The target is a bacterial zinc-ribbon domain-containing protein.

Target sequence: MSFLDKVTDAGKGVTGKMQNYSEVNNLRRKILYEEERIIEIFADIGKKYYKNPEEDPQVFRALCEDIDTRRRRIKKMRFELNTLRGFKLCPKCETENSDKNQYCGVCGARLPDIDDADFTSLEDNDYYTESNQIFNADPSNLH

Starting nanobody, numbered sequentially along the chain: DVQLQASGGGSVQAGGSLRLSCVASQNTFRLSAMGWYRQVPGSQRERVALIADTIIDYAGSVEGRFTISRDNAKNSIYLQMNNLKPEDSAVYYCRAVKFDDYWGQGTQVTVSS

The two are predicted to dock like this:
């Protein structure tokens, strides 16, 4: 029995699984689009400052706010993506839990729904998730 | 490269309205920000309005009277100017912010008292 057969047998209804699979791919494309835009905006900020350090500071502030707005969208879309995959991450200990749980099975912290979750707080490394995972592949394989 | 075409300037009396349009060239590209600047002869260009996705900034002198909007499908931005005053008279330039700066040719706005 193949791995795919075991996954299919565990899943409920092919129609439901196909709908979630399509929506997962749609969210992944939206996340990647926002990540690409963030990289382009960082490059624009850097090149504009390099070419003209006397540029109006409000131009830079607007571009930085655009980045943070996109990071908040990504944070929400990742929450939705994980829910479609059947899990939530604990906001305190980051343990995976069933998306049906209201409390973390490890630390007991409340697991919010999408309406209760905080998508406004940003950490310095939040925007590295997909790109960092690629670049954080085992560096020992480089040599 | 981006070419910008600004239009919609003209003469109006104080209290009147104008709508400026700026169309970017047919070459598709992603713009980080776009905006409207204005210049009176002998002065530096000053920012009037700036838009970066959903982030909008207005100069204090035009806030509440001017509205910037963007239509990405048409590669265009607009400036709706209401309750115009003689001090709004200037050449208005659209700008696209990317690796290089791109400026339109400018369109004259003249507001008579």
């Amino acid at each position: 029995m193949s791995f795919l057969d075991k996954v299919t047998d565990a899943g409920k209804g092919v129609t439901g699984k196909m709908q979630n699979y399509s929506e997962v791919n749609n969210l992944r494309r939206k996340i990647l689009y926002e990540e690409e835009r963030i990289i382009e905006i960082f490059a624009d900020i850097g090149k504009k400052y390099y070419k003209n350090p006397e540029e109006d500071p409000q131009v830079f502030r607007a571009l930085c706010e655009d980045i943070d707005t996109r990071r908040r969208r990504i944070k929400k879309m990742r929450f939705e993506l994980n829910t479609l995959r059947g899990f939530k991450l604990c906001p305190k200990c980051e343990t995976e839990n069933s998306d049906k749980n209201q409390y973390c099975g490890v630390c007991g912290a409340r697991l919010p729904d999408i309406d209760d979750a905080d998508f406004t707080s940003l950490e310095d490394n939040d925007y590295y998730t997909e790109s960092n995972q690629i670049f954080n592949a085992d560096p020992s394989n480089l040599h | 490269d981006v070419q910008l075409q600004a239009s919609g300037g003209g003469s109006v009396q104080a209290g009147g309205s104008l709508r400026l349009s700026c169309v970017a060239s047919q070459n598709t590209f992603r713009l980080s920000a776009m905006g409207w600047y204005r210049q009176v002869p002998g002065s530096q260009r000053e920012r009037v309005a700036l838009i970066a996705d959903t982030i909008i900034d207005y100069a204090g002198s035009v806030e509440g009277r001017f509205t910037i909007s963007r239509d990405n499908a048409k590669n265009s931005i607009y400036l709706q100017m209401n309750n115009l005053k003689p001090e709004d008279s200037a050449v208005y330039y659209c700008r696209a912010v990317k690796f290089d700066d791109y400026w339109g040719q400018g369109t004259q706005v003249t507001v008579s008292s």

All structures and binding outcomes here are model predictions, not measurements.

## Step 1: L50Y and D101E

The model estimates that L50Y with D101E diminishes binding. In the parent, the starting nanobody, L50 in CDR2 rests against target V59, while D101 in CDR3 forms a salt bridge with target K48. Tyrosine adds bulk and glutamate lengthens the acid, so either might spoil the fit. The variant has no reliable pose, leaving its contacts unknown.

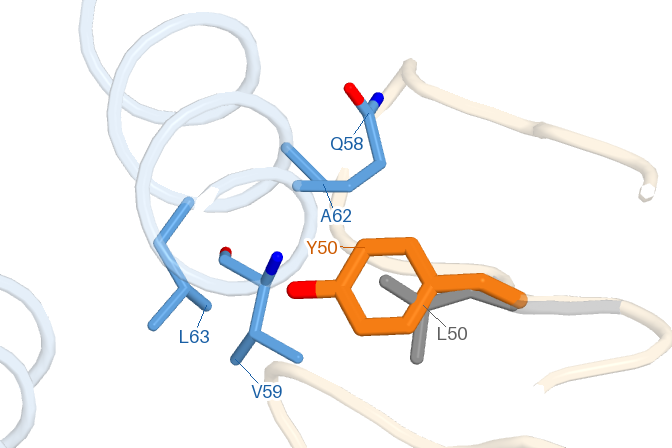
L50Y overlaid on the parent's pose near target Q58, V59, A62 and L63, with the old side chain gray, the new one orange and target residues blue. Only one of the repeated predictions is pictured each time, with dashes for its possible hydrogen bonds; the description keeps to bonds found in a majority of the models.

## Step 2: D53F and F99I

Relative to the parent, D53F with F99I is predicted to bind worse. Binder D53 in CDR2 pairs with target R70 and R73, and F99 in CDR3 lies against target A43, D44 and K47. The edits remove a charge and a broad aromatic face together. With no dependable pose, we cannot tell which loss matters.

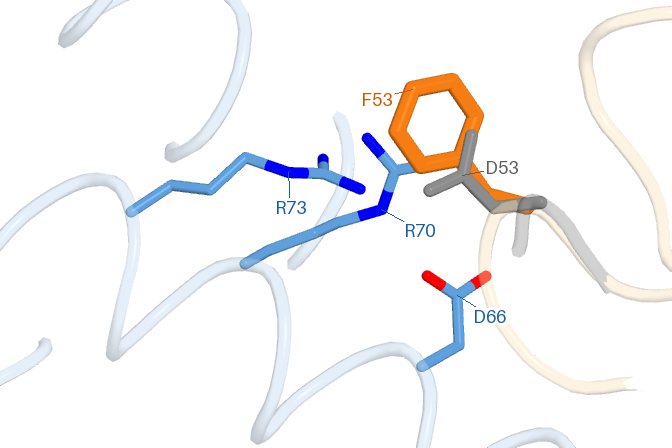
D53F overlaid on the parent's pose near target D66, R70 and R73.

## Step 3: S32P and T54V

If S32P and T54V are built in, the target is expected to find the nanobody a looser partner. Binder S32 in CDR1 hydrogen-bonds to target D44, whereas T54 in CDR2 only grazes target T69 and R73. Proline cannot donate that bond and restricts the backbone. This is a plausible cause, but the variant's placement is uncertain.

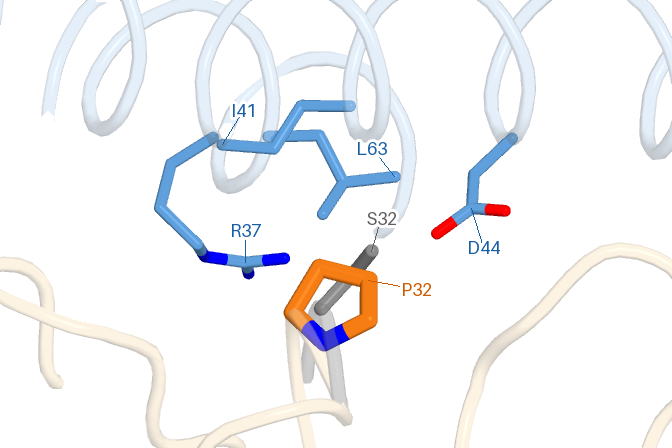
S32P overlaid on the parent's pose near target R37, I41, D44 and L63.

## Step 4: R30Y and I55T

The binder now takes R30Y and I55T, and predicted binding is impaired. Its R30 in CDR1 forms a salt bridge with target E40, which tyrosine cannot reproduce. Its I55 in CDR2 sits on target A62, E65 and D66, where threonine would offer less nonpolar surface. Either could hurt, and no trustworthy pose emerges.

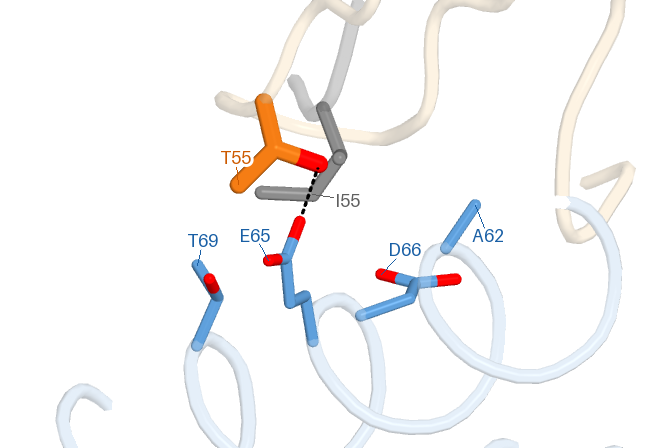
I55T beside target A62, E65, D66 and T69.

## Step 5: R95T and K98R

By the model's estimate, R95T with K98R weakens binding. Both edits lie in CDR3. Binder R95 pairs with target E55, despite sitting near the positive target K48, while binder K98 only brushes target D44 and K48. Losing the E55 salt bridge seems the likelier cost, since K98R keeps its charge, but there is no reliable structure to check.

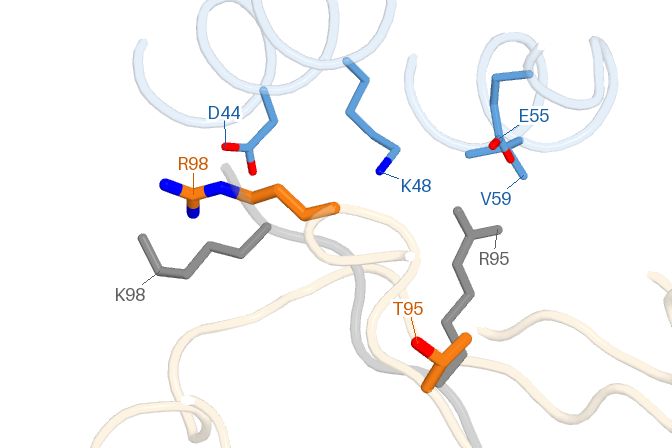
K98R and R95T overlaid on the parent's pose near target D44, K48, E55 and V59.

## Step 6: L50Y and K98E

Compared with the parent, L50Y with K98E probably binds worse, according to the model. The pose is again unresolved. Tyrosine has now accompanied a predicted loss with different partner edits, hinting that it fits poorly against target V59. However, K98E also puts a negative charge near target D44.

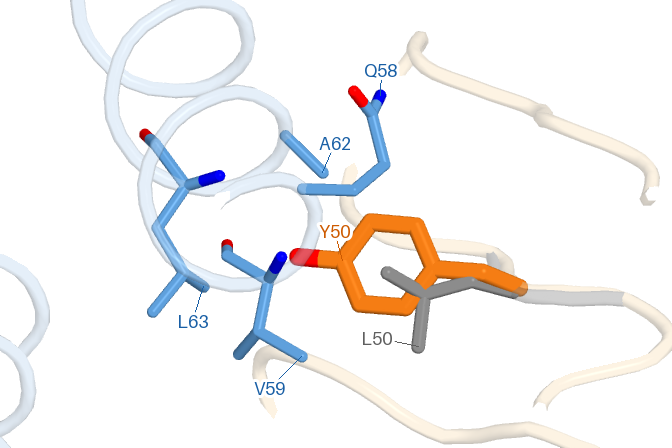
L50Y overlaid on the parent's pose near target Q58, V59, A62 and L63.

## Step 7: I55V and D57V

With I55V and D57V in CDR2, the nanobody is predicted to be a tighter partner. Binder V55 keeps isoleucine's packing on target A62, E65 and D66. Valine resembles the threonine of step 4 in shape, so nonpolar character may matter more here than length.

Binder V57 gives up aspartate's hydrogen bond to target Q58 and only skims Q58 and A62. These contacts do not explain the gain, although shedding an acid near an acidic stretch of the target might help. Both edits enter the parent.

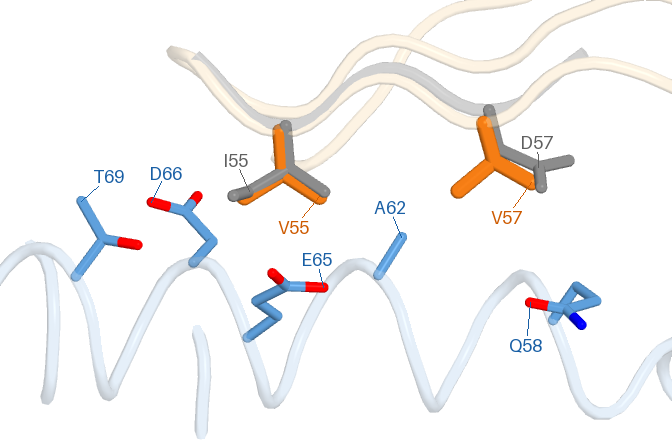
I55V and D57V beside target Q58, A62, E65, D66 and T69.

## Step 8: A52H and K98E

The next edits are A52H and K98E, and a large loss of predicted binding follows. In this parent, binder A52 in CDR2 nestles against target D66, and binder K98 forms a salt bridge with target D44. Histidine may crowd the helix, while glutamate would turn attraction into repulsion. Both ideas are inferences, since the model cannot place the variant with confidence.

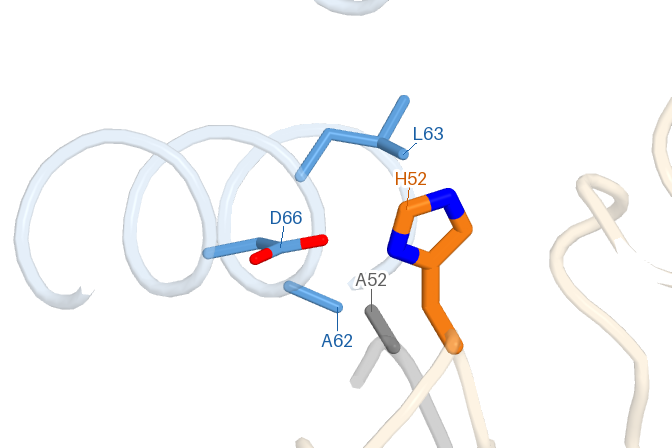
A52H beside target A62, L63 and D66.

## Step 9: A33L and V97I

The model estimates that A33L with V97I boosts binding. In CDR1, binder A33 hardly reaches target L63, whereas leucine extends to pack on target V59. In CDR3, binder I97 rests on target K48 as valine did, which makes sense because much of a lysine side chain is hydrocarbon. Modestly larger nonpolar residues may fill the interface better, though neither edit is tested alone. Both are carried forward.

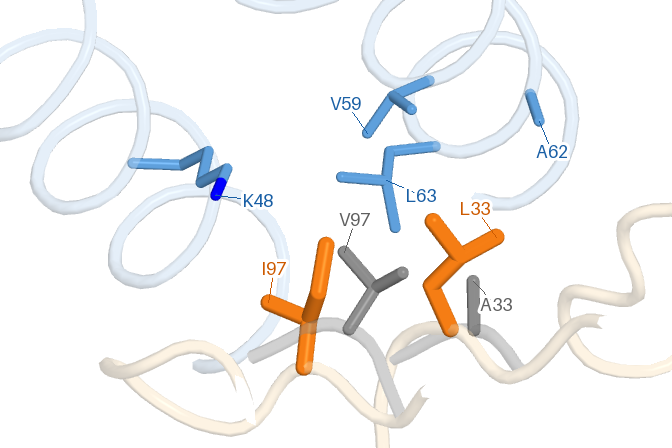
V97I and A33L beside target K48, V59, A62 and L63.

## Step 10: F29L and S32H

Relative to the parent, F29L with S32H is predicted to bind about the same. Binder H32 keeps serine's hydrogen bond to target D44 and adds packing on target E40, I41 and D44. Also in CDR1, binder L29 still grazes target Y33 but loses phenylalanine's light touch on target R37. Elsewhere, some packing is added and binder D53 loses its salt bridge with target R70. Gains and losses may cancel, and the parent stays.

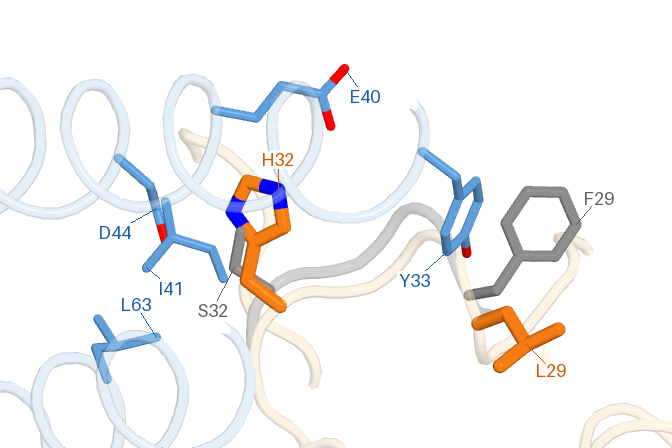
S32H and F29L beside target Y33, E40, I41, D44 and L63.

## Step 11: S32H and D53G

If S32H is combined with D53G, the target is expected to find the nanobody a tighter partner. Binder H32 now hydrogen-bonds to target E40 as well as D44, and packs on both and on I41. Histidine suits this patch by offering a flat ring that also donates hydrogen bonds.

Binder G53 gives up the salt bridges to target R70 and R73, but also removes a negative charge beside target D66. Nearby, binder A52 shifts from target D66 to A62, and binder L33 gains packing on target L63. Because S32H brought no net gain alongside F29L, the benefit may depend on the pairing. Both edits join the parent.

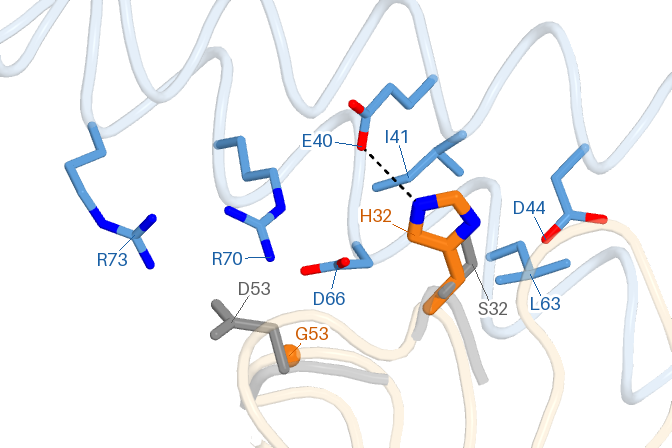
S32H and D53G beside target E40, I41, D44, L63, D66, R70 and R73.

## Step 12: A52P and F99L

The binder is changed by A52P and F99L, and predicted binding falls sharply. In the parent, binder F99 spreads across target E40, A43, D44 and K47, with backbone hydrogen bonds to D44 and K47. Leucine may cover that surface less well, and proline could distort CDR2 where it meets target A62. No credible pose is available to separate these possibilities.

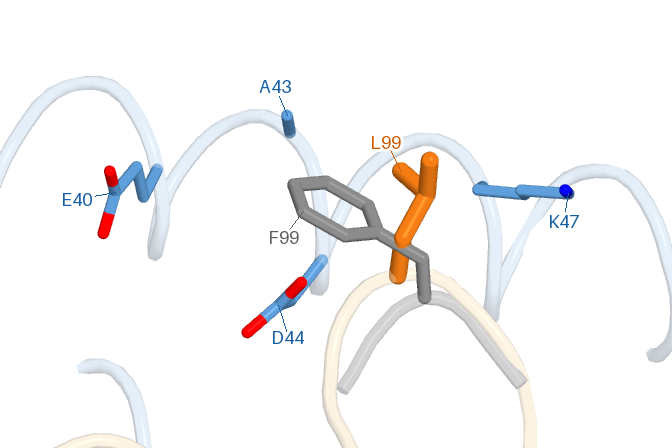
F99L beside target E40, A43, D44 and K47.

## Step 13: A52N and F99N

The model estimates that A52N with F99N reduces binding. Binder N52 hydrogen-bonds to the backbone of target A62 and leans on target D66, while binder V55 loses its own contact with D66. Binder N99 retains a backbone hydrogen bond to target D44 but none of phenylalanine's packing. The new polar contact apparently cannot make up for the lost surface.

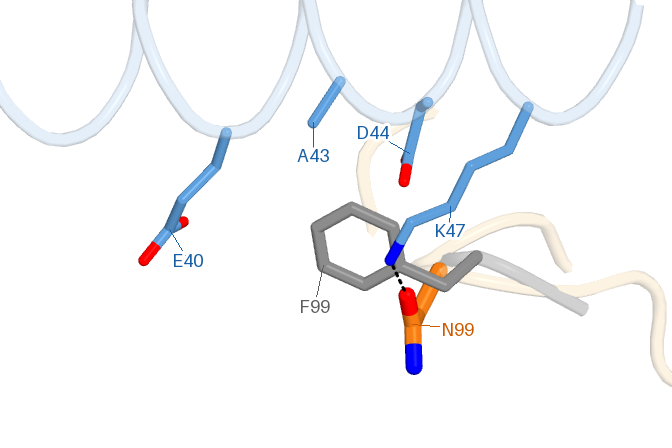
F99N beside target E40, A43, D44 and K47.

## Step 14: L50F and D101N

Against the parent, L50F with D101N is predicted to bind far worse. Phenylalanine, like tyrosine earlier, may be too bulky against target V59. Asparagine at binder position 101 would ease the repulsion from target E55 but forfeit the salt bridge with target K48. The pose is too uncertain to assign blame.

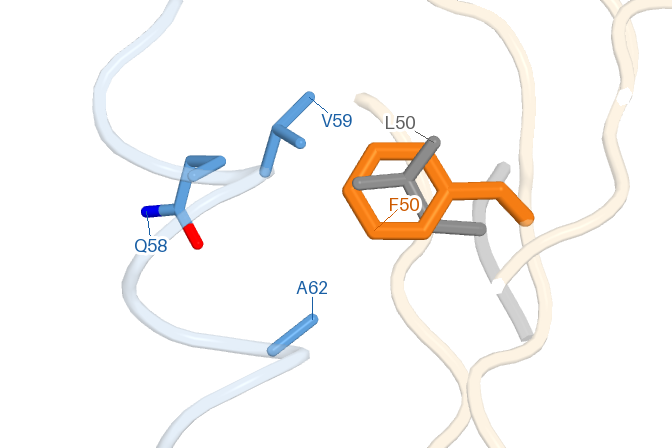
L50F beside target Q58, V59 and A62.

## Step 15: I97W and D100W

With I97W and D100W in CDR3, the nanobody is expected to be a looser partner. Binder W97 still packs on target K48 and adds packing and a hydrogen bond with target D44. However, binder W100 makes only glancing contact with target K47 and K51, where aspartate formed salt bridges. Binder D101 also loses its pairing with target K48. The lost charge interactions probably outweigh the added contact.

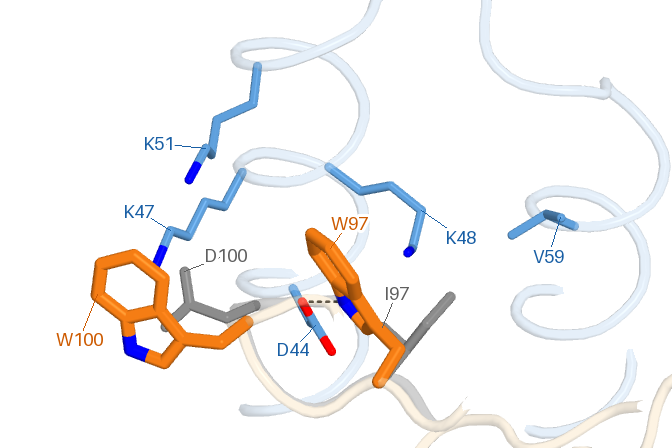
I97W and D100W beside target D44, K47, K48, K51 and V59.

## What this target wants

The best design is the one from step 11, carrying S32H, A33L, D53G, I55V, D57V and V97I. It is predicted to bind far better than the start, with moderate confidence in the modelled interface.

Final sequence: DVQLQASGGGSVQAGGSLRLSCVASQNTFRLHLMGWYRQVPGSQRERVALIAGTVIVYAGSVEGRFTISRDNAKNSIYLQMNNLKPEDSAVYYCRAIKFDDYWGQGTQVTVSS

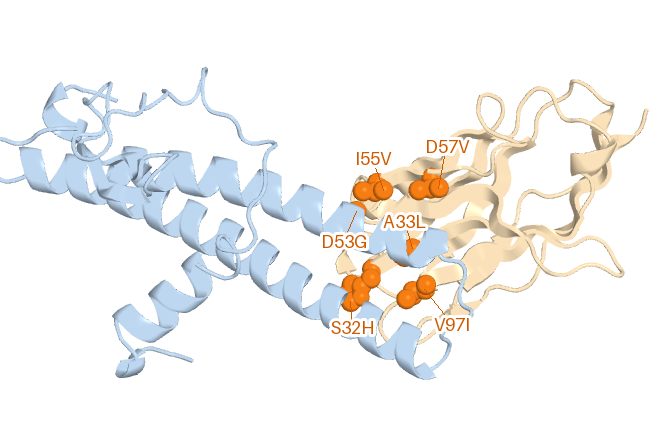
The final complex, with the target pale blue, the binder pale orange and side chains that differ from the start as orange spheres.

The predictions favor a binder that meets a mostly helical surface with close packing and matched charges. Along target V59 to D66, they favor aliphatic side chains: binder L33, L50, A52 and V55. Along target E40 to K48, they favor a hydrogen-bonding ring at binder 32, phenylalanine at 99 and a medium-sized nonpolar residue at 97.

The favored design keeps binder D100 and D101 facing target K47, K48 and K51. It also pairs binder R95 with target E55, and framework R47 with target D56. The acids at binder 53 and 57 appear dispensable.

The predictions argue against aromatics at binder 50, proline at 32, larger residues at 52, glutamate at 98, replacing F99, and removing the charged CDR3 partners of the target's lysines and E55. Every step changes a pair of residues, so each single-position preference remains an inference.